The target was a MoaD/ThiS family protein from Eubacteriales.

Target sequence: MALIRFLAPFNKITKVDSLQLDVKSIREMAGELVNIFGKEMDVILNKEGELSPGIVILVNRRNAHTLKGADTVLQEDSEVIIVPYIYGG

Starting nanobody, numbered sequentially along its chain: QVKLEESGGGLVQAGGSLRLSCAASGSVHGINLMGWFRQAPGKEREFVADIDIEFDDTYYADSVKGRFTIYRDNYKNTVYLQMNSLKPEDTAVYYCNAMDIGPGKQYWGQGTQVTVSS

Computed backbone of the complex, before any changes:
């Protein structure tokens, strides 16, 4: 199972700092997070089903945008960190 | 506390080049990611590019890929955006962002104006 870590402010939506999921890709992870936590997780993918530029996702410390984006493969021991860009002050 | 200072903006003709700089100071050791966003008048702030400080992994918006290059200087805690083949649609205020992913803290600069005349 992949370990999913939620940084602020996502951890306020999930009310947990982490979750283990049996998912094989970032796309599958994003769908499952919507199923578990609701529509606030819709920000991870854009309407074309691609990984949103406004969301930082690290897979084993590497930026998923530089891997295969939403199609980035997750392994059983994968660690995923999710944090959105937050505009302005 | 991290402070970001952008520089290098200005007026340039279409097809020209500019290099933006973003110097980070303060408690910079925790910064994982630095990048650039831009905001044109009447539009939302949009992602341009970012760079991972540990691995130098770079990511670009489709609209700038192949024309812009993000890179950094380890010695000065400074990130650069080399902008080539500039177009009028690149006209915007460019903002630097730095992110400390551990605590989820983000920092923004004041912005630097880029104006590309046709």
């Amino acid at each position: 199972m992949a370990l999913i870590r939620f940084l602020a402010p996502f951890n306020k939506i999930t009310k947990v700092d982490s979750l283990q999921l049996d998912v094989k890709s970032i796309r599958e992870m994003a769908g499952e997070l919507v199923n578990i936590f609701g529509k606030e997780m819709d920000v991870i993918l854009n309407k074309e089903g691609e990984l949103s530029p406004g969301i930082v996702i690290l897979v084993n410390r590497r930026n998923a945008h530089t891997l295969k984006g939403a199609d980035t493969v997750l392994q059983e021991d994968s660690e995923v960190i999710i944090v959105p860009y937050i505009y302005g002050g | 506390q991290v402070k970001l200072e952008e520089s290098g903006g200005g007026l340039v003709q279409a097809g020209g080049s500019l290099r933006l700089s973003c110097a980070a100071s303060g408690s910079v050791h925790g910064i994982n990611l630095m990048g650039w966003f831009r905001q044109a008048p009447g539009k939302e702030r949009e992602f341009v590019a970012d760079i991972d400080i540990e691995f130098d992994d770079t990511y670009y918006a489709d609209s700038v890929k192949g024309r812009f290059t993000i890179y950094r200087d380890n010695y000065k805690n400074t990130v650069y955006l080399q902008m080539n083949s500039l177009k009028p649609e690149d006209t915007a205020v460019y903002y630097c962002n730095a992110m400390d992913i551990g605590p989820g803290k983000q920092y923004w600069g004041q912005g630097t104006q880029v104006t590309v005349s046709s």

Every structure and outcome here was a model's prediction, and none was measured at the bench.

The first design combined L33Y in CDR1 with F55H and Y59F in CDR2. On the target, L33 had touched V56, F55 had rested against R61 and R62, and Y59 had met P53 and hydrogen-bonded to H65. Predicted binding was sharply reduced. No reliable complex emerged, so no single edit could be blamed.

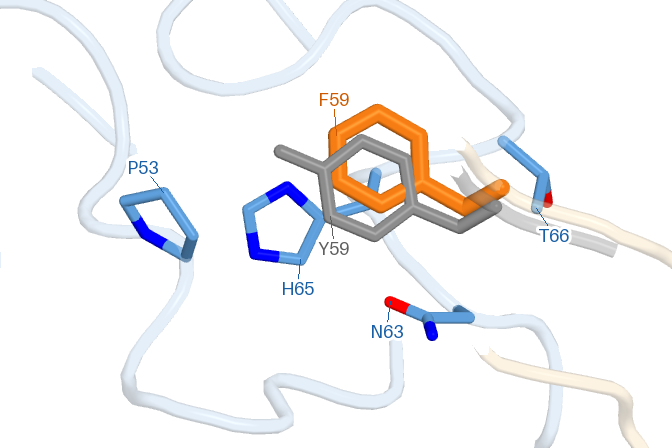
Y59F near the target's P53, H65 and T66, with the old side chain gray, the new one orange and target residues blue. Only one of the repeated predictions is pictured each time, with dashes for its possible hydrogen bonds; the text goes by what most predictions agree on, which may be fewer bonds.

Next came D52Y, at a CDR2 aspartate that only grazed the target's R61. This design ranked lower than the parent sequence. The nanobody sat differently, with the tyrosine against the target's L7 and V83, suggesting that the original pose could not comfortably house a large ring here.

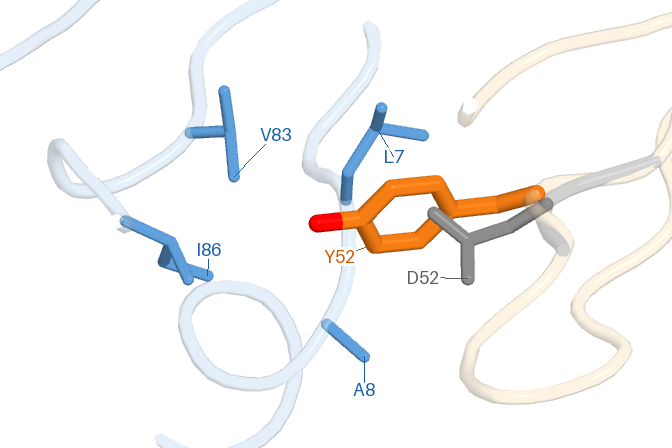
D52Y near the target's L7 and V83, with the old binder laid onto the new pose.

E54L and F55Y changed the CDR2 residues facing the target's arginines: E54 had formed a salt bridge with R61, and F55 had contacted R61 and R62. The modelled interaction got weaker. Leucine found no lasting partner and tyrosine kept only R62, so letting go of R61 was a plausible cost.

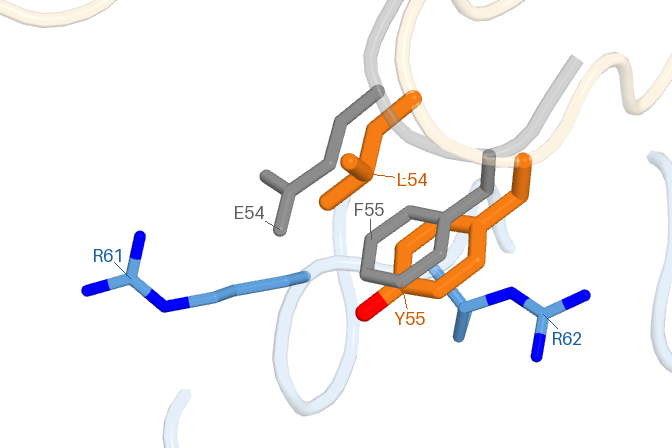
E54L and F55Y beside the target's R61 and R62.

In CDR3, M99F was paired with Q106V. M99 had lain against the target's V56, V83 and Y85, while Q106 touched Y85 and I86 and hydrogen-bonded to the backbone of P84 and I86. The result was inferior by the score. Phenylalanine reached the target's L7, L58, I81 and V83, but valine's side chain could not make those backbone bonds. The binder's F47 and D50 also lost the target's Y85, and these losses may have outweighed the new contacts.

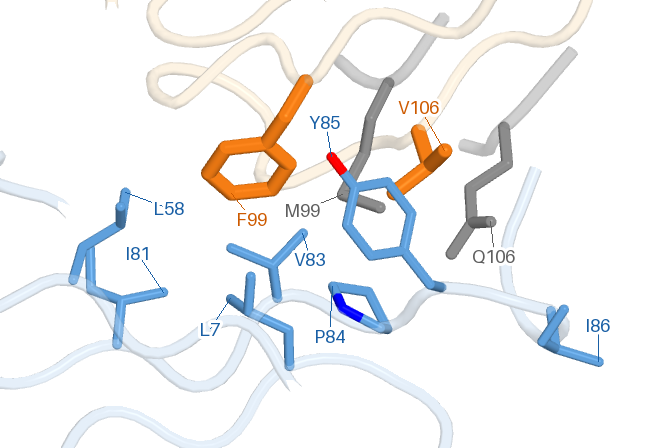
M99F and Q106V among the target's L7, L58, I81 and V83 to I86.

Q106M then changed that backbone-bonding glutamine alone. The design ranked far lower and could not be placed with confidence. Methionine is about as long as glutamine but lacks its amide, so hydrogen bonding probably mattered more here than filling space.

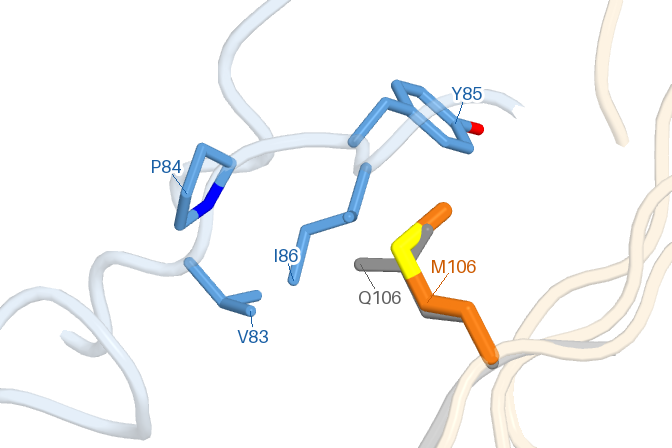
Q106M laid onto the parent's pose, near the target's P84, Y85 and I86.

Another design joined F55Y, at the ring facing the target's arginines, with D57E, at a CDR2 aspartate that salt-bridged to the target's R62 and touched T66. Predicted binding was reduced. Glutamate kept the bridge and added a hydrogen bond to T66, whereas tyrosine again lost R61, making it the likelier culprit.

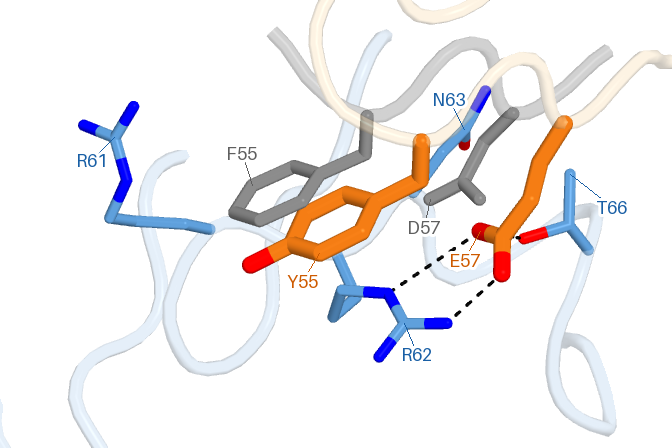
F55Y and D57E near the target's R61, R62 and T66.

D50S, F55N and Y59F came together in CDR2. D50 had hydrogen-bonded to the target's Y85, F55 had covered the arginines, and Y59 had met P53 and H65. The modelled interaction became much weaker, with no dependable pose. Removing both a carboxylate and a ring may have been too much, though the edits could not be separated.

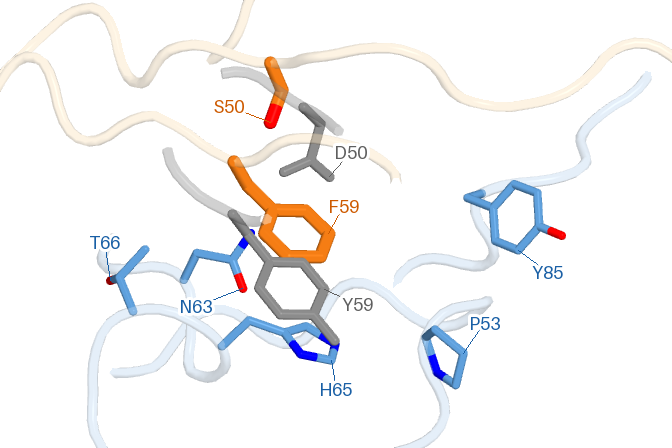
D50S and Y59F near the target's P53, H65 and Y85.

G102N added a side chain at a CDR3 position with no persistent target contact. Predicted binding was essentially unchanged. Asparagine found no partner either, and the parent sequence stayed in place.

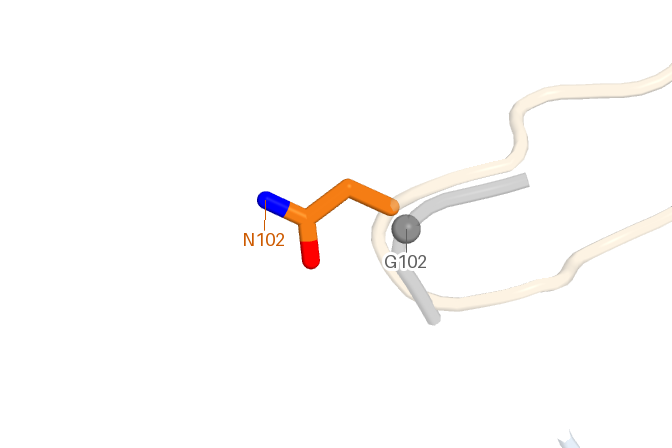
G102N, with no target residue close enough to be drawn.

F55I by itself swapped the ring against the target's R61 and R62 for a branched aliphatic group. It ranked lower. Isoleucine held only R62, the binder's E54 lost its bridge to R61, and CDR3 lost contacts with the target's V56 and L7. Hydrophobicity alone seemed insufficient, perhaps because a flat ring lies better against arginine.

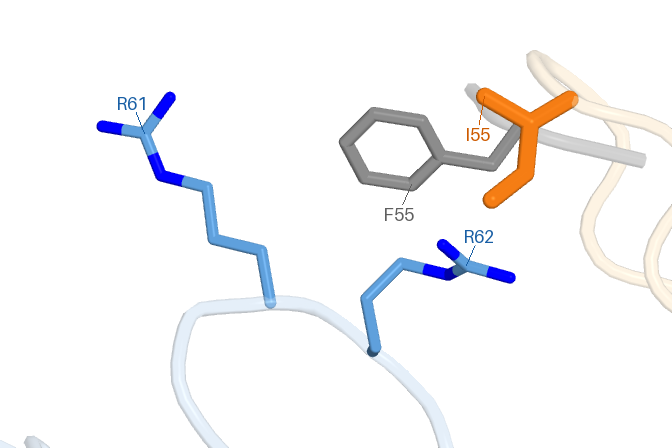
F55I beside the target's R61 and R62.

F55Q replaced the same ring, this time with G102I at the contact-free glycine. This pair was inferior to the parent sequence by the score. Glutamine also kept only R62. The new isoleucine merely brushed the target's L7 and I81, while the binder's I101 lost L7, so little seemed to offset the missing R61 contact.

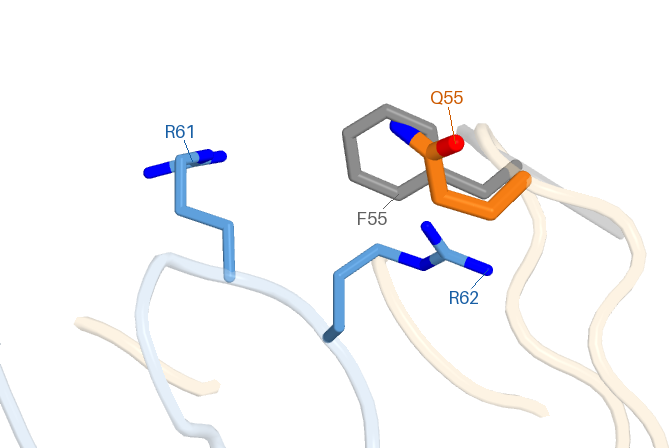
F55Q beside the target's R61 and R62.

D57E, at the partner of the target's R62, returned alongside I101E, at a CDR3 residue that sat against the target's L7 and L58. Predicted binding was greatly reduced, and the complex was uncertain. Since glutamate at binder position 57 had kept its bridge before, the likelier problem was a charge pressed against leucines.

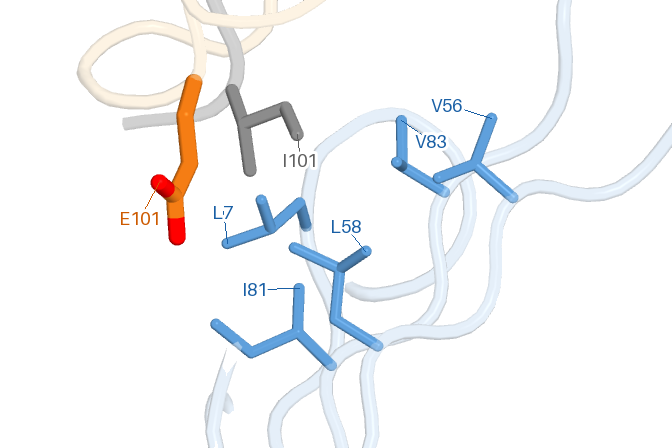
I101E laid onto the parent's pose, near the target's L7, V56 and L58.

T58A and Y59F altered neighbours in CDR2. T58 had only skimmed the target's T66, and Y59 had contacted P53 and hydrogen-bonded to H65. The design was superior by the score and became the parent sequence. Alanine still skimmed T66, and phenylalanine kept both partners without the hydrogen bond. The hydroxyl thus seemed dispensable, but the contacts did not explain the gain.

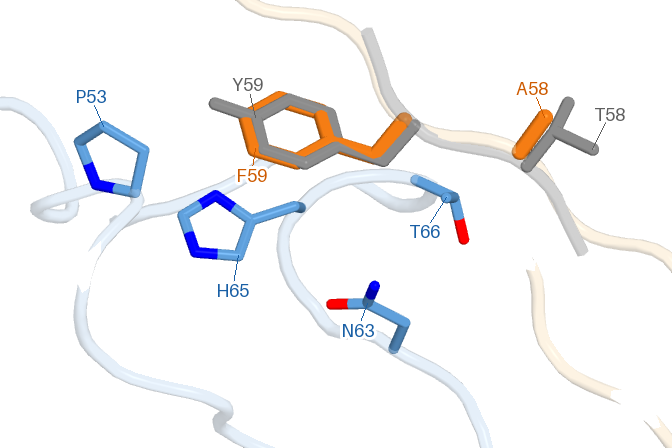
T58A and Y59F near the target's P53, H65 and T66.

N97F enlarged a CDR3 asparagine that touched the target's Y85. It ranked far below the new parent sequence, and no trustworthy pose was found. Several binder residues already surrounded Y85, probably leaving no room for another ring.

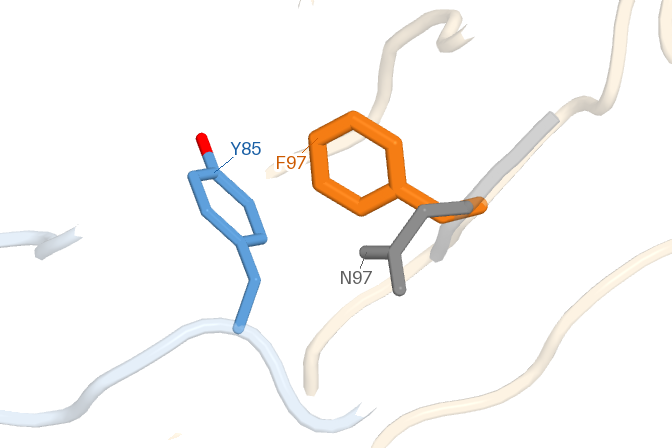
N97F beside the target's Y85.

D57E was then combined with I101V and G104D. On the target, D57 had engaged R62 and T66, I101 had touched L7, L58 and I81, and CDR3's G104 had just reached A8. Predicted binding improved, and all three edits were carried forward. Glutamate kept the salt bridge and hydrogen-bonded to T66, valine retained both leucines, and aspartate met L7 and hydrogen-bonded to the backbone of A8. The added bonds may have helped, though no edit was tested alone.

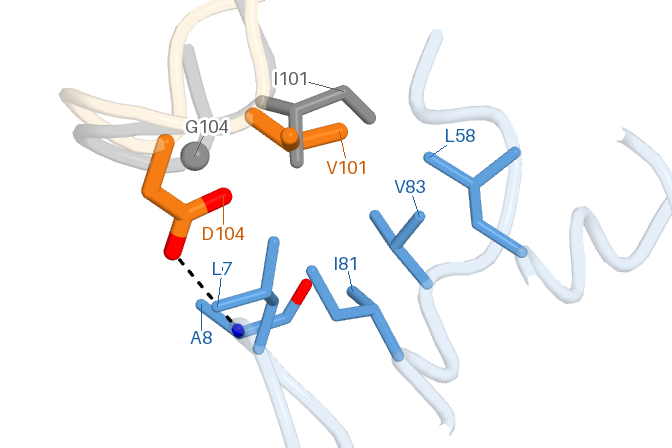
I101V and G104D near the target's L7, A8 and L58.

D52N removed the charge from a residue lying loosely against the target's R61, R62 and N63. The modelled interaction got stronger, making this the parent sequence. Asparagine hydrogen-bonded to the backbone of R61 and the binder's E54 settled against that arginine, although E57 lost its bond to the target's T66. An amide can donate a hydrogen bond where a carboxylate cannot, which likely suited this spot.

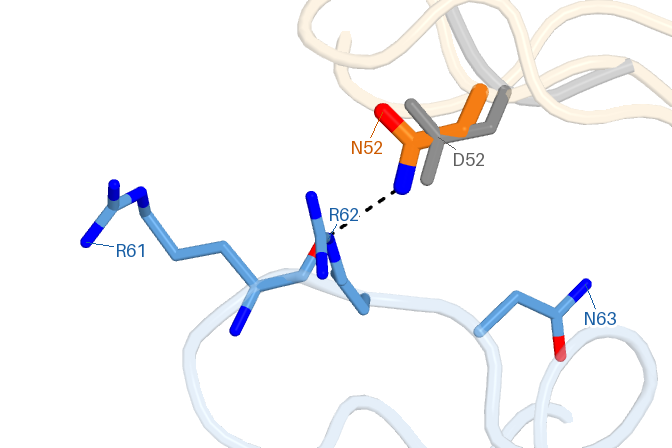
D52N near the target's R61, R62 and N63.

D50G and E57A stripped two acidic side chains. D50 had hydrogen-bonded to the target's N63 and Y85, and E57 had paired with R62 and touched T66. By the score, this was far inferior. The model could not settle on a pose, plausibly because neither replacement had a side chain able to make those polar links.

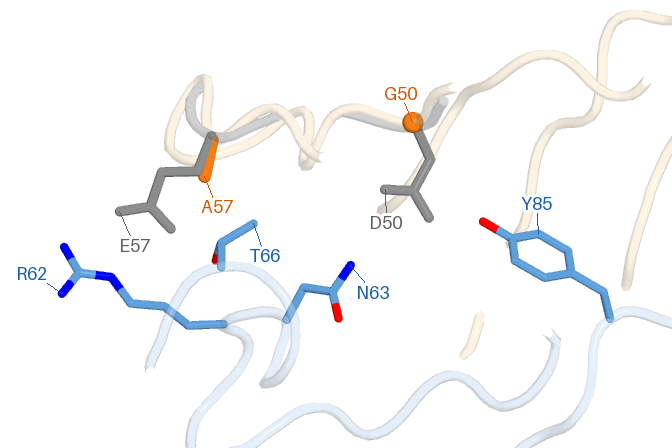
D50G and E57A laid onto the parent's pose, near the target's R62, N63 and Y85.

L33N and F59W changed the leucine on the target's V56 and the ring on its P53 and H65. The design ranked much lower. Asparagine left V56 and only grazed L58 and N63, while tryptophan added T66. Despite some gains elsewhere, the binder's F47 lost the target's P53, and F55 lost R61. Either a missing hydrophobic contact or the bulkier ring could have unsettled the fit.

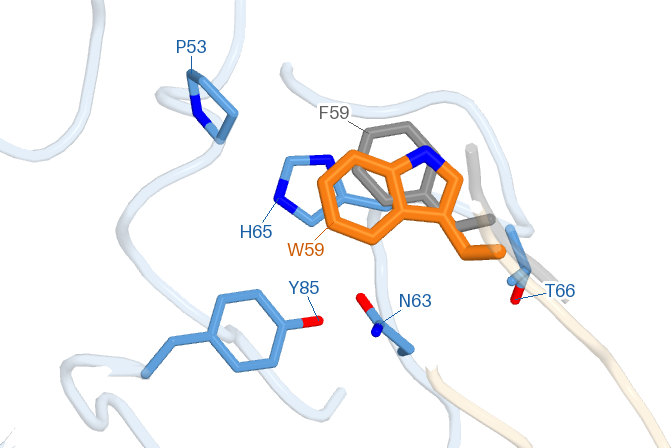
F59W near the target's P53, H65 and T66.

L33F, D50Y and N52V replaced residues that met, respectively, the target's V56, its N63 and Y85, and the backbone of R61. Predicted binding was heavily reduced, with no credible complex. Crowding by two new rings and the loss of hydrogen bonds were both possible causes.

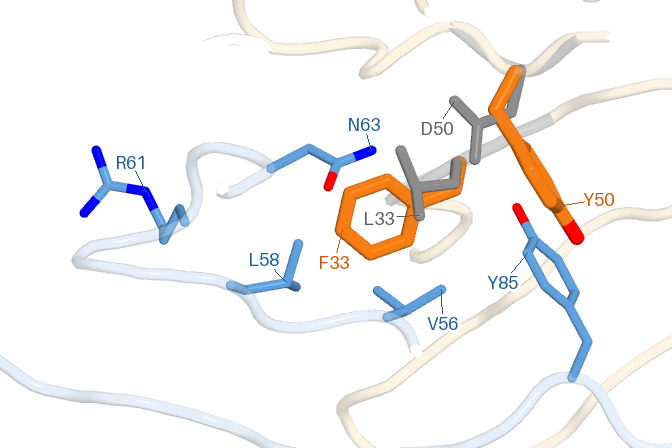
L33F and D50Y laid onto the parent's pose, near the target's V56, N63 and Y85.

The best design overall therefore carried D52N, D57E, T58A, Y59F, I101V and G104D. It ranked far higher than the start and had a confidently predicted interface.

Its sequence was: QVKLEESGGGLVQAGGSLRLSCAASGSVHGINLMGWFRQAPGKEREFVADINIEFDEAFYADSVKGRFTIYRDNYKNTVYLQMNSLKPEDTAVYYCNAMDVGPDKQYWGQGTQVTVSS

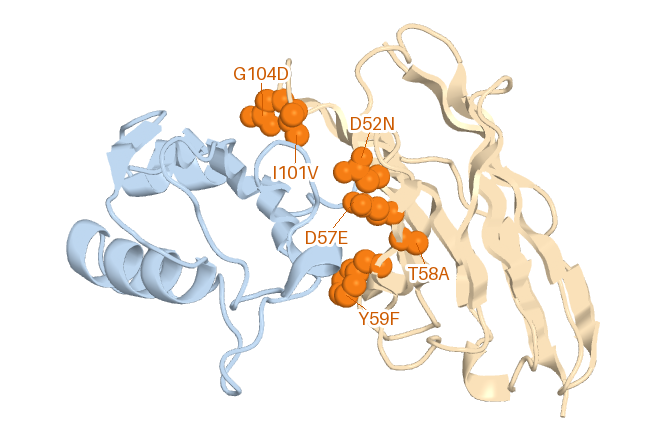
The whole final complex, with the target pale blue, the binder pale orange and the changed side chains as orange spheres.

The predictions favored a binder that enclosed the target's P84 to Y87 stretch. Q106 and W108 bonded to its backbone, D50 and a compact N97 met Y85, and framework residues F37, R45 and F47 lay against its tyrosines, though the framework was never varied. The target's hydrophobic patch of L7, V56, L58 and V83 suited moderate nonpolar side chains such as L33, M99 and V101, with D104 bonding to the target's A8 at the edge.

Around the target's R61 and R62, the predictions favored acids at binder positions 54 and 57, phenylalanine at 55 and asparagine at 52, with phenylalanine at 59 against the target's P53 and H65. They argued against large rings at binder positions 52 and 97, losing the amide at 106 or the phenylalanine at 55, and, less directly, placing a charge at 101 or replacing L33 or D50.